Mutating a nanobody against Oryzihumus multiubiquitin

The target was multiubiquitin from Oryzihumus, possibly a single domain of it: MSLETAGGHTRDHPVTVNGHTNTVAAEEISFEELLALAFTPVPASLGWVFTVTYRGGPAGQPEGSLAPGSTVKVRDWMAFHVTKSHSSAG

The starting design was a 121-residue nanobody: DVQLQESGGGSVQAGGSLTLSCTASGLSEPVLEMGWYRQAPGKERELIATIDFLLTTNYKDSVQGRFIITRDNTGDNTKSTVTLQMNRLKPEDTAVYYCNTLGLLTRKETWGQGTRVTVSS

Predicted complex (target, then binder):
């Protein structure tokens, strides 16, 4: 019998979101979760456009962006940049 | 620390309705998911309904169509409220009902103290 069998294998990952350290206890993080970390509250109006980019990501995809509804594998010290802009162009 | 305040429990006759409310305060992270569980005497605690921060819901089959979970969309991420509307109550719904929350960063659960629901025939 293993004395230290973990029921889950998720461990803490330090990352940054807009330069602020967050410790994430998950193997993946979503576009929507990153918005919720960056903004309090997340703007609800239909005119807002959000962009999520990262550096220091997983092998094969060290840099990139997330689309709404997508996730990315969390790596220690990934740097996420989350921005918002108002879509006034018409 | 996160603190949960539950309310709305009580006694009702079969066929009646009750509304439970739970407010999470003292939040240091966004709440990923809120849920309602129940435990009858001598039974294991069971999940009955969940709602996540995107308002996606899930229900235990035995309460589907009778119970409605909702979450306040107008609050901020430092205080969250979840409501359980319980309709067409049956004696088997008698239990202590517990609210819980799941933290977005920590993935830690926090549990309320429970509110008793008694459904008499």
């Amino acid at each position: 019998m293993s004395l230290e069998t973990a029921g889950g294998h998720t461990r803490d990952h330090p990352v940054t979101v807009n330069g602020h350290t967050n410790t994430v206890a998950a193997e993946e993080i979503s576009f929507e979760e990153l918005l919720a970390l960056a903004f309090t509250p997340v703007p609800a109006s239909l005119g807002w456009v959000f962009t999520v980019t990262y550096r220091g990501g997983p092998a094969g995809q060290p840099e990139g962006s997330l689309a709404p509804g997508s996730t990315v594998k969390v790596r220690d010290w990934m740097a996420f940049h989350v921005t918002k802009s108002h879509s006034s162009a018409g | 620390d996160v603190q949960l305040q539950e309310s709305g429990g009580g006694s009702v006759q079969a066929g009646g309705s009750l509304t439970l409310s739970c407010t999470a305060s003292g939040l240091s992270e966004p709440v990923l998911e809120m849920g309602w569980y129940r435990q009858a005497p001598g039974k294991e605690r069971e999940l009955i309904a969940t709602i996540d921060f995107l308002l996606t819901t899930n229900y235990k089959d035995s309460v589907q169509g009778r119970f409605i979970i909702t979450r306040d969309n107008t609050g901020d991420n430092t205080k969250s409220t979840v409501t359980l509307q319980m309709n067409r109550l049956k004696p088997e719904d008698t239990a202590v009902y517990y609210c819980n929350t799941l933290g977005l960063l920590t993935r830690k659960e926090t549990w309320g103290q429970g509110t008793r629901v008694t459904v008499s025939s």

The nanobody sat against a helical stretch of the target (E32, E33, A36, L37) and the neighbouring strand and loop (N22 to A26). Its CDR1 and CDR2 met the helix, while CDR3 spanned both surfaces. All structures were predicted, and every effect comes from a computed rating of the interface, not a measurement. Numbering runs sequentially along each chain. Mutations were made in the nanobody, each time on the best design so far, called the template.

Step 1. P30E and L32F in CDR1 were combined with L54W in CDR2. The original residues lay against the target's L37, E33 and E32, respectively. The trio was predicted to diminish binding sharply, and no reliable pose emerged. Added bulk or a new negative charge near the acidic helix could have been responsible.

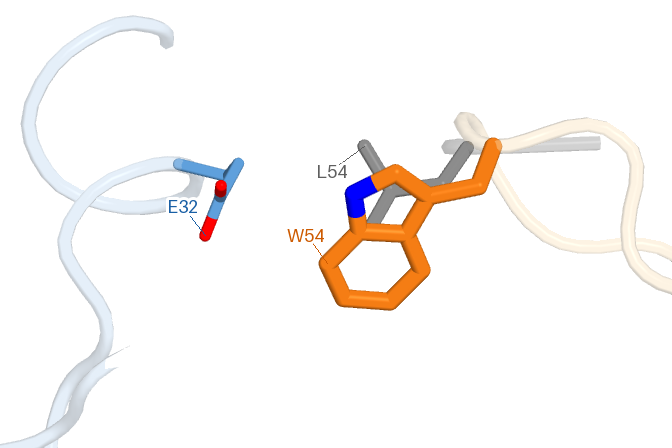
L54W near target E32, overlaid on the earlier pose, with the old side chain gray, the new one orange and target residues blue. In every panel, a dashed line is a polar contact in that particular model; the text goes by what most predictions agree on, which may be fewer bonds.

Step 2. F53V shrank a CDR2 side chain that rested on the target's E32, E33 and A36. The variant was far inferior by the score and could not be placed with confidence. This template may have depended on the ring's broad contact with the helix.

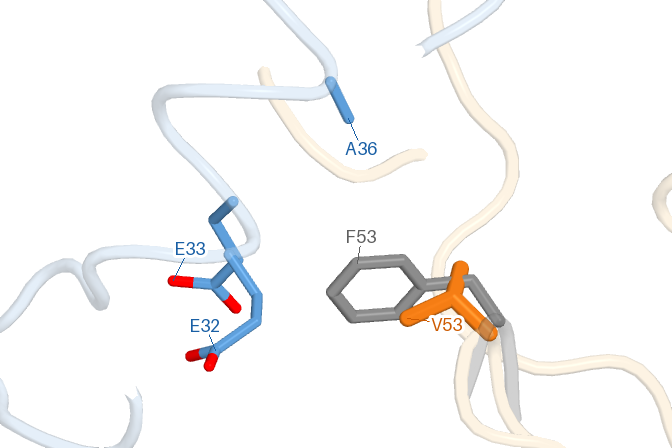
F53V overlaid on the earlier pose, with target E32, E33 and A36.

Step 3. L32F was paired with L104K in CDR3. Both leucines touched target E33, and L104 also met L37. The pair was expected to hurt binding badly, leaving the pose uncertain. A charge beside the nonpolar L37 may have been costly, though the phenylalanine could also have contributed.

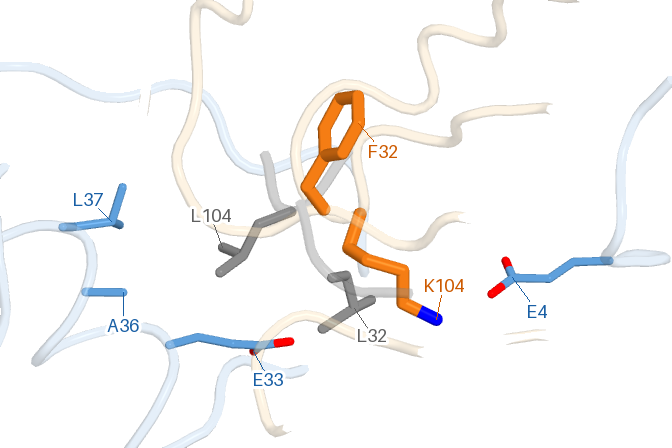
L104K and L32F with target E33, A36 and L37.

Step 4. L105G, T106F and R107F rewrote part of CDR3. L105 contacted target N22, V24 and L37 and made a backbone hydrogen bond with A25, which T106 only grazed. R107 lay on A26 and formed a salt bridge with E33. Predicted binding fell steeply, and no dependable pose remained. Removing a hydrophobic anchor and a charge pair together was the likely cause.

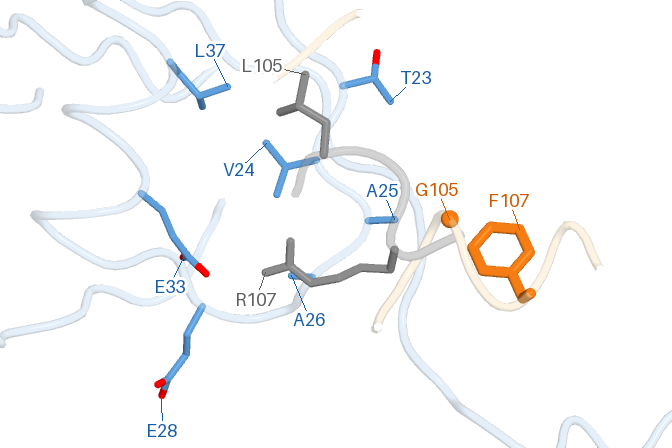
L105G and R107F overlaid on the earlier pose, with target T23 to A26, E28, E33 and L37.

Step 5. L104I moved the branch point of the side chain resting on target E33 and L37. By the score, the result was inferior. Isoleucine kept the same partners, so the contacts did not explain the drop.

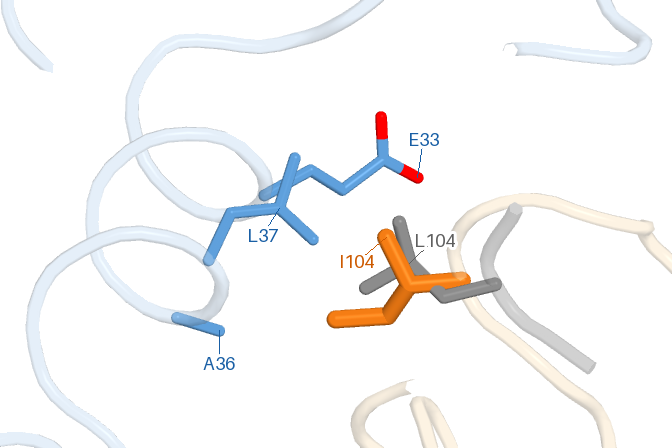
L104I with target E33, A36 and L37.

Step 6. L104I was joined by L105Y, altering both CDR3 leucines that met target L37, the second of which also lay along N22 and V24. This was predicted to diminish binding greatly, with no trustworthy placement. The drop exceeded that of L104I alone, suggesting that tyrosine fitted poorly between strand and helix.

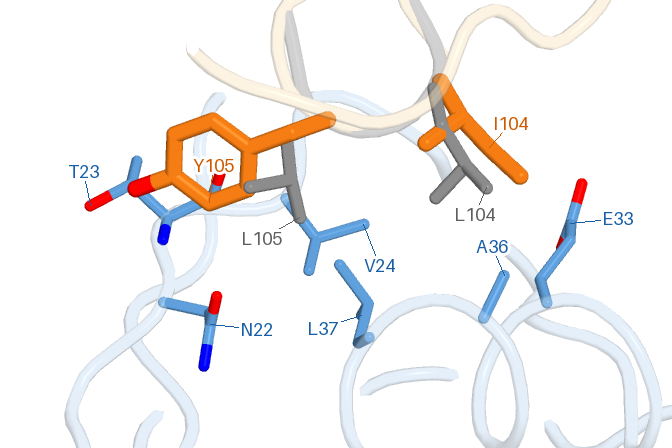
L105Y and L104I overlaid on the earlier pose, with target N22 to V24, E33, A36 and L37.

Step 7. L54H and L104Y put rings in place of the leucines touching target E32 and the E33/L37 patch, respectively. The design came out far inferior by the score, its pose unresolved. Either ring may have been too bulky or polar for its site.

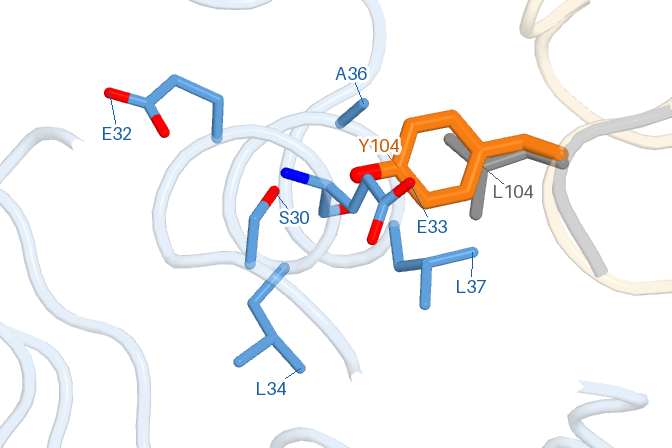
L104Y overlaid on the earlier pose, with target E32, E33, A36 and L37.

Step 8. L54G removed the side chain that leaned on target E32. It was expected to hurt binding severely and gave no convincing pose. Lost packing or a looser CDR2 may have mattered in this background.

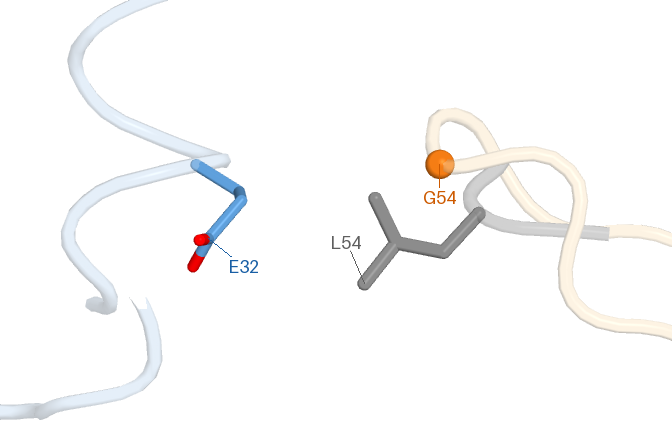
L54G with target E32.

Step 9. L32K placed a positive charge where leucine had rested against target E33. The mutation was predicted to boost binding, and the variant became the template. K32 formed a salt bridge with E33, which probably suited the carboxylate better than a purely nonpolar neighbour had.

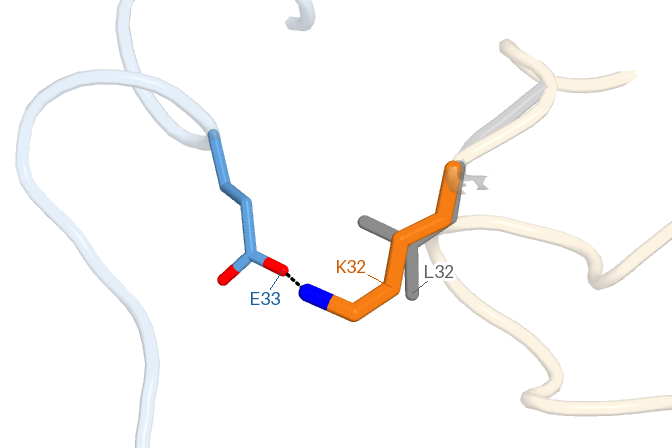
L32K with target E33.

Step 10. L54G was tried on the K32 template, where L54 still touched target E32. Predicted binding dropped heavily, and the pose was again uncertain. The new salt bridge apparently could not compensate.

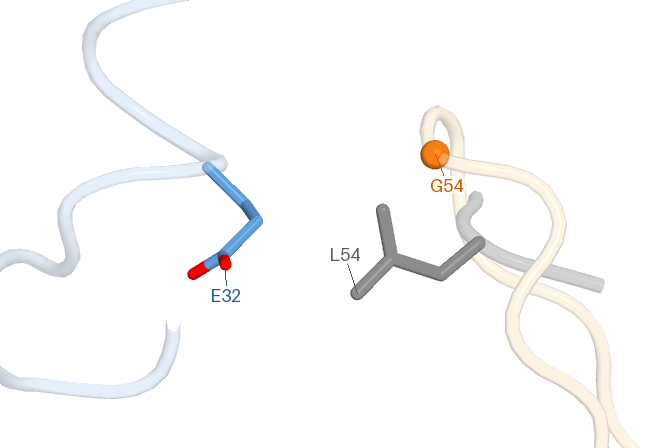
L54G with target E32.

Step 11. L105I was combined with K108R. L105 sat on target V24 and L37 with its backbone bonded to A25, while K108 had no lasting contact. The pair was far inferior by the score and lacked a credible pose. Isoleucine's branch next to the backbone may have disturbed the pairing with A25, although it was not tested alone.

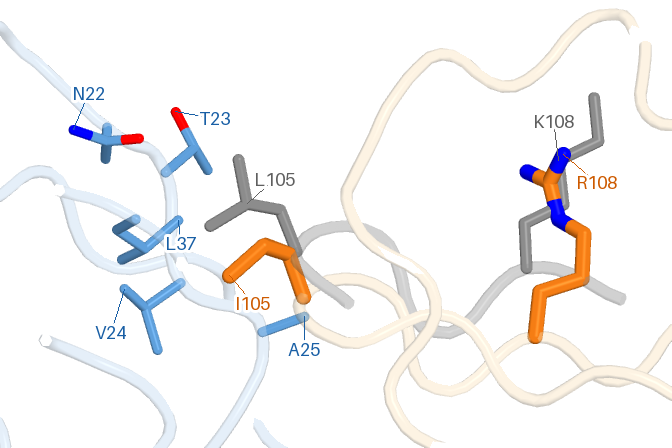
L105I and K108R with target N22 to A25 and L37.

Step 12. L104I was paired with E109N in CDR3. L104 lay on target E33 and L37, and E109 made no consistent contact. Together they were expected to help binding, and both were carried forward. I104 kept those partners and N109 stayed free, but nanobody P30 gained target A36 and L105 gained T23. Shedding a negative charge may have helped against an acidic site. Since L104I alone had scored worse on the starting design, the gain could depend on N109, K32 or both.

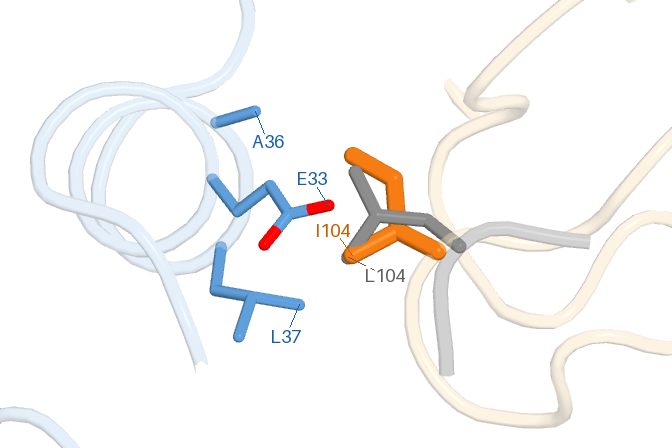
L104I with target E33, A36 and L37.

Step 13. K108R exchanged one basic residue for another at a position without a stable target contact. Predicted binding was essentially unchanged, and the template kept its lysine. Arginine found no regular partner either, which pointed to L105I as the likelier cause of the loss in step 11.

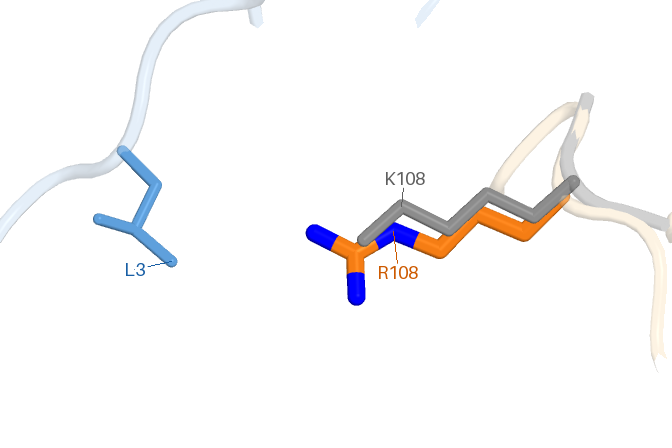
K108R with target L3.

Step 14. V31I in CDR1 accompanied F53V and L54G. V31 had no persistent contact, F53 covered target E32, E33 and A36, and L54 touched E32. The combination was superior by the score and became the template. I31 remained free, V53 retained E32 and E33, and G54 only brushed E32. K32 now packed against E33 as well, while L105 lost T23. Both CDR2 mutations had fared badly alone on earlier templates. Shrinking them together perhaps let the nanobody settle differently, but no single mutation could be credited.

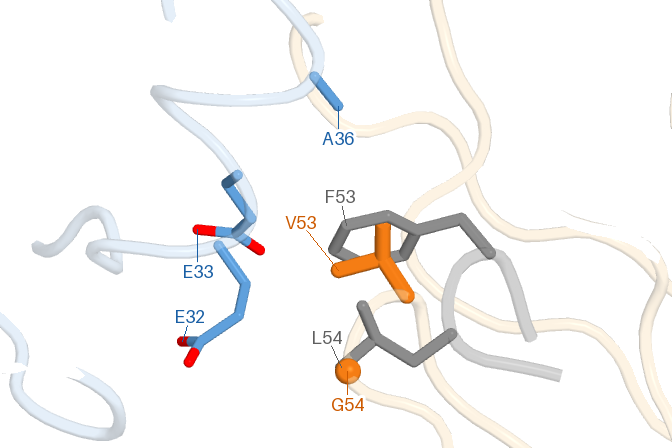
F53V and L54G with target E32, E33 and A36.

Step 15. G54L and R107H were introduced together. G54 scarcely reached target E32, whereas R107 lay on A26, hydrogen-bonded to the E28 backbone and paired with E33. A large loss of binding was predicted, with no secure pose. Histidine, shorter and mostly neutral, probably could not replace those interactions, though the restored leucine may also have interfered.

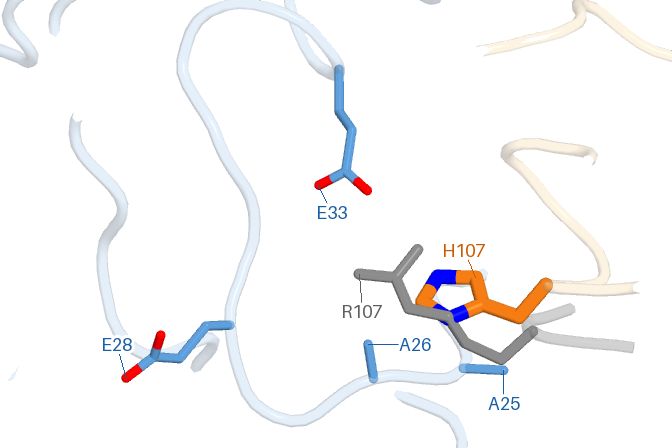
R107H with target A25, A26, E28 and E33.

Step 16. V53I and L105F enlarged two side chains. V53 touched target E32 and E33, and L105 contacted N22, V24 and L37 while bonding to the A25 backbone. The pair was expected to hurt binding greatly and yielded no reliable placement. As with tyrosine, a ring at 105 may have fitted poorly, but V53I could not be excluded.

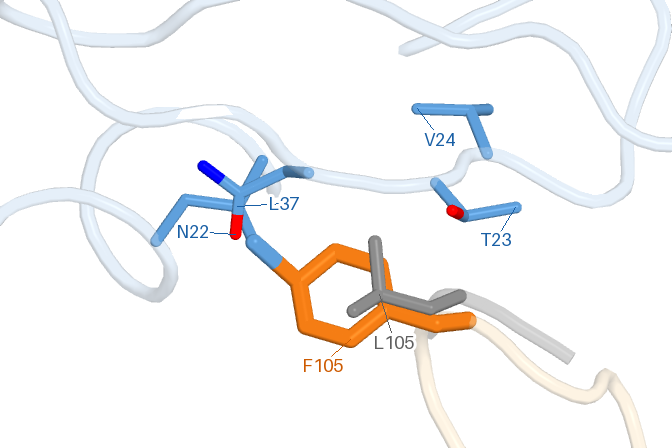
L105F with target N22 to V24 and L37.

The best design came from step 14 and carried V31I, L32K, F53V, L54G, L104I and E109N: DVQLQESGGGSVQAGGSLTLSCTASGLSEPIKEMGWYRQAPGKERELIATIDVGLTTNYKDSVQGRFIITRDNTGDNTKSTVTLQMNRLKPEDTAVYYCNTLGILTRKNTWGQGTRVTVSS

It was far superior to the start by the score, and its predicted interface was moderately confident. Framework residue N77 also packed against target T40 and hydrogen-bonded to it.

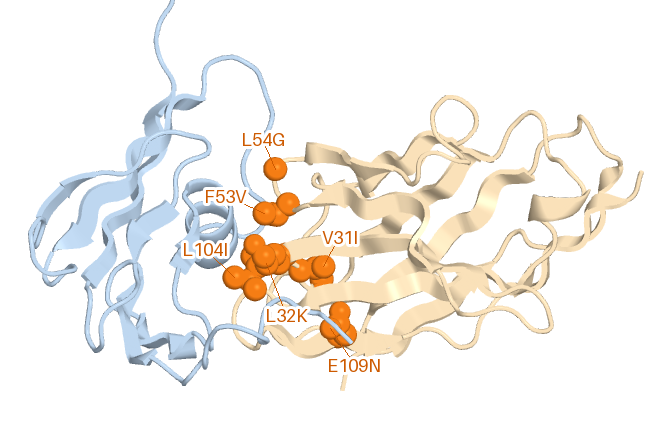
The final complex, with the target pale blue, the nanobody pale orange and side chains differing from the start as orange spheres.

For this target, the predictions favored positive side chains around its E33, supplied by nanobody K32 and R107. They favored compact nonpolar residues over its L37: P30, I104 and especially L105, which also reached the strand and paired with the A25 backbone. Every design that replaced L105 or R107 fared much worse, although each carried other mutations. Designs with rings at 32, 54, 104 or 105, or lysine at 104, also scored poorly, with the same caveat. Near target E32, the small V53 and G54 were favored only together, alongside I31 in the later template, so trimming either alone is best avoided.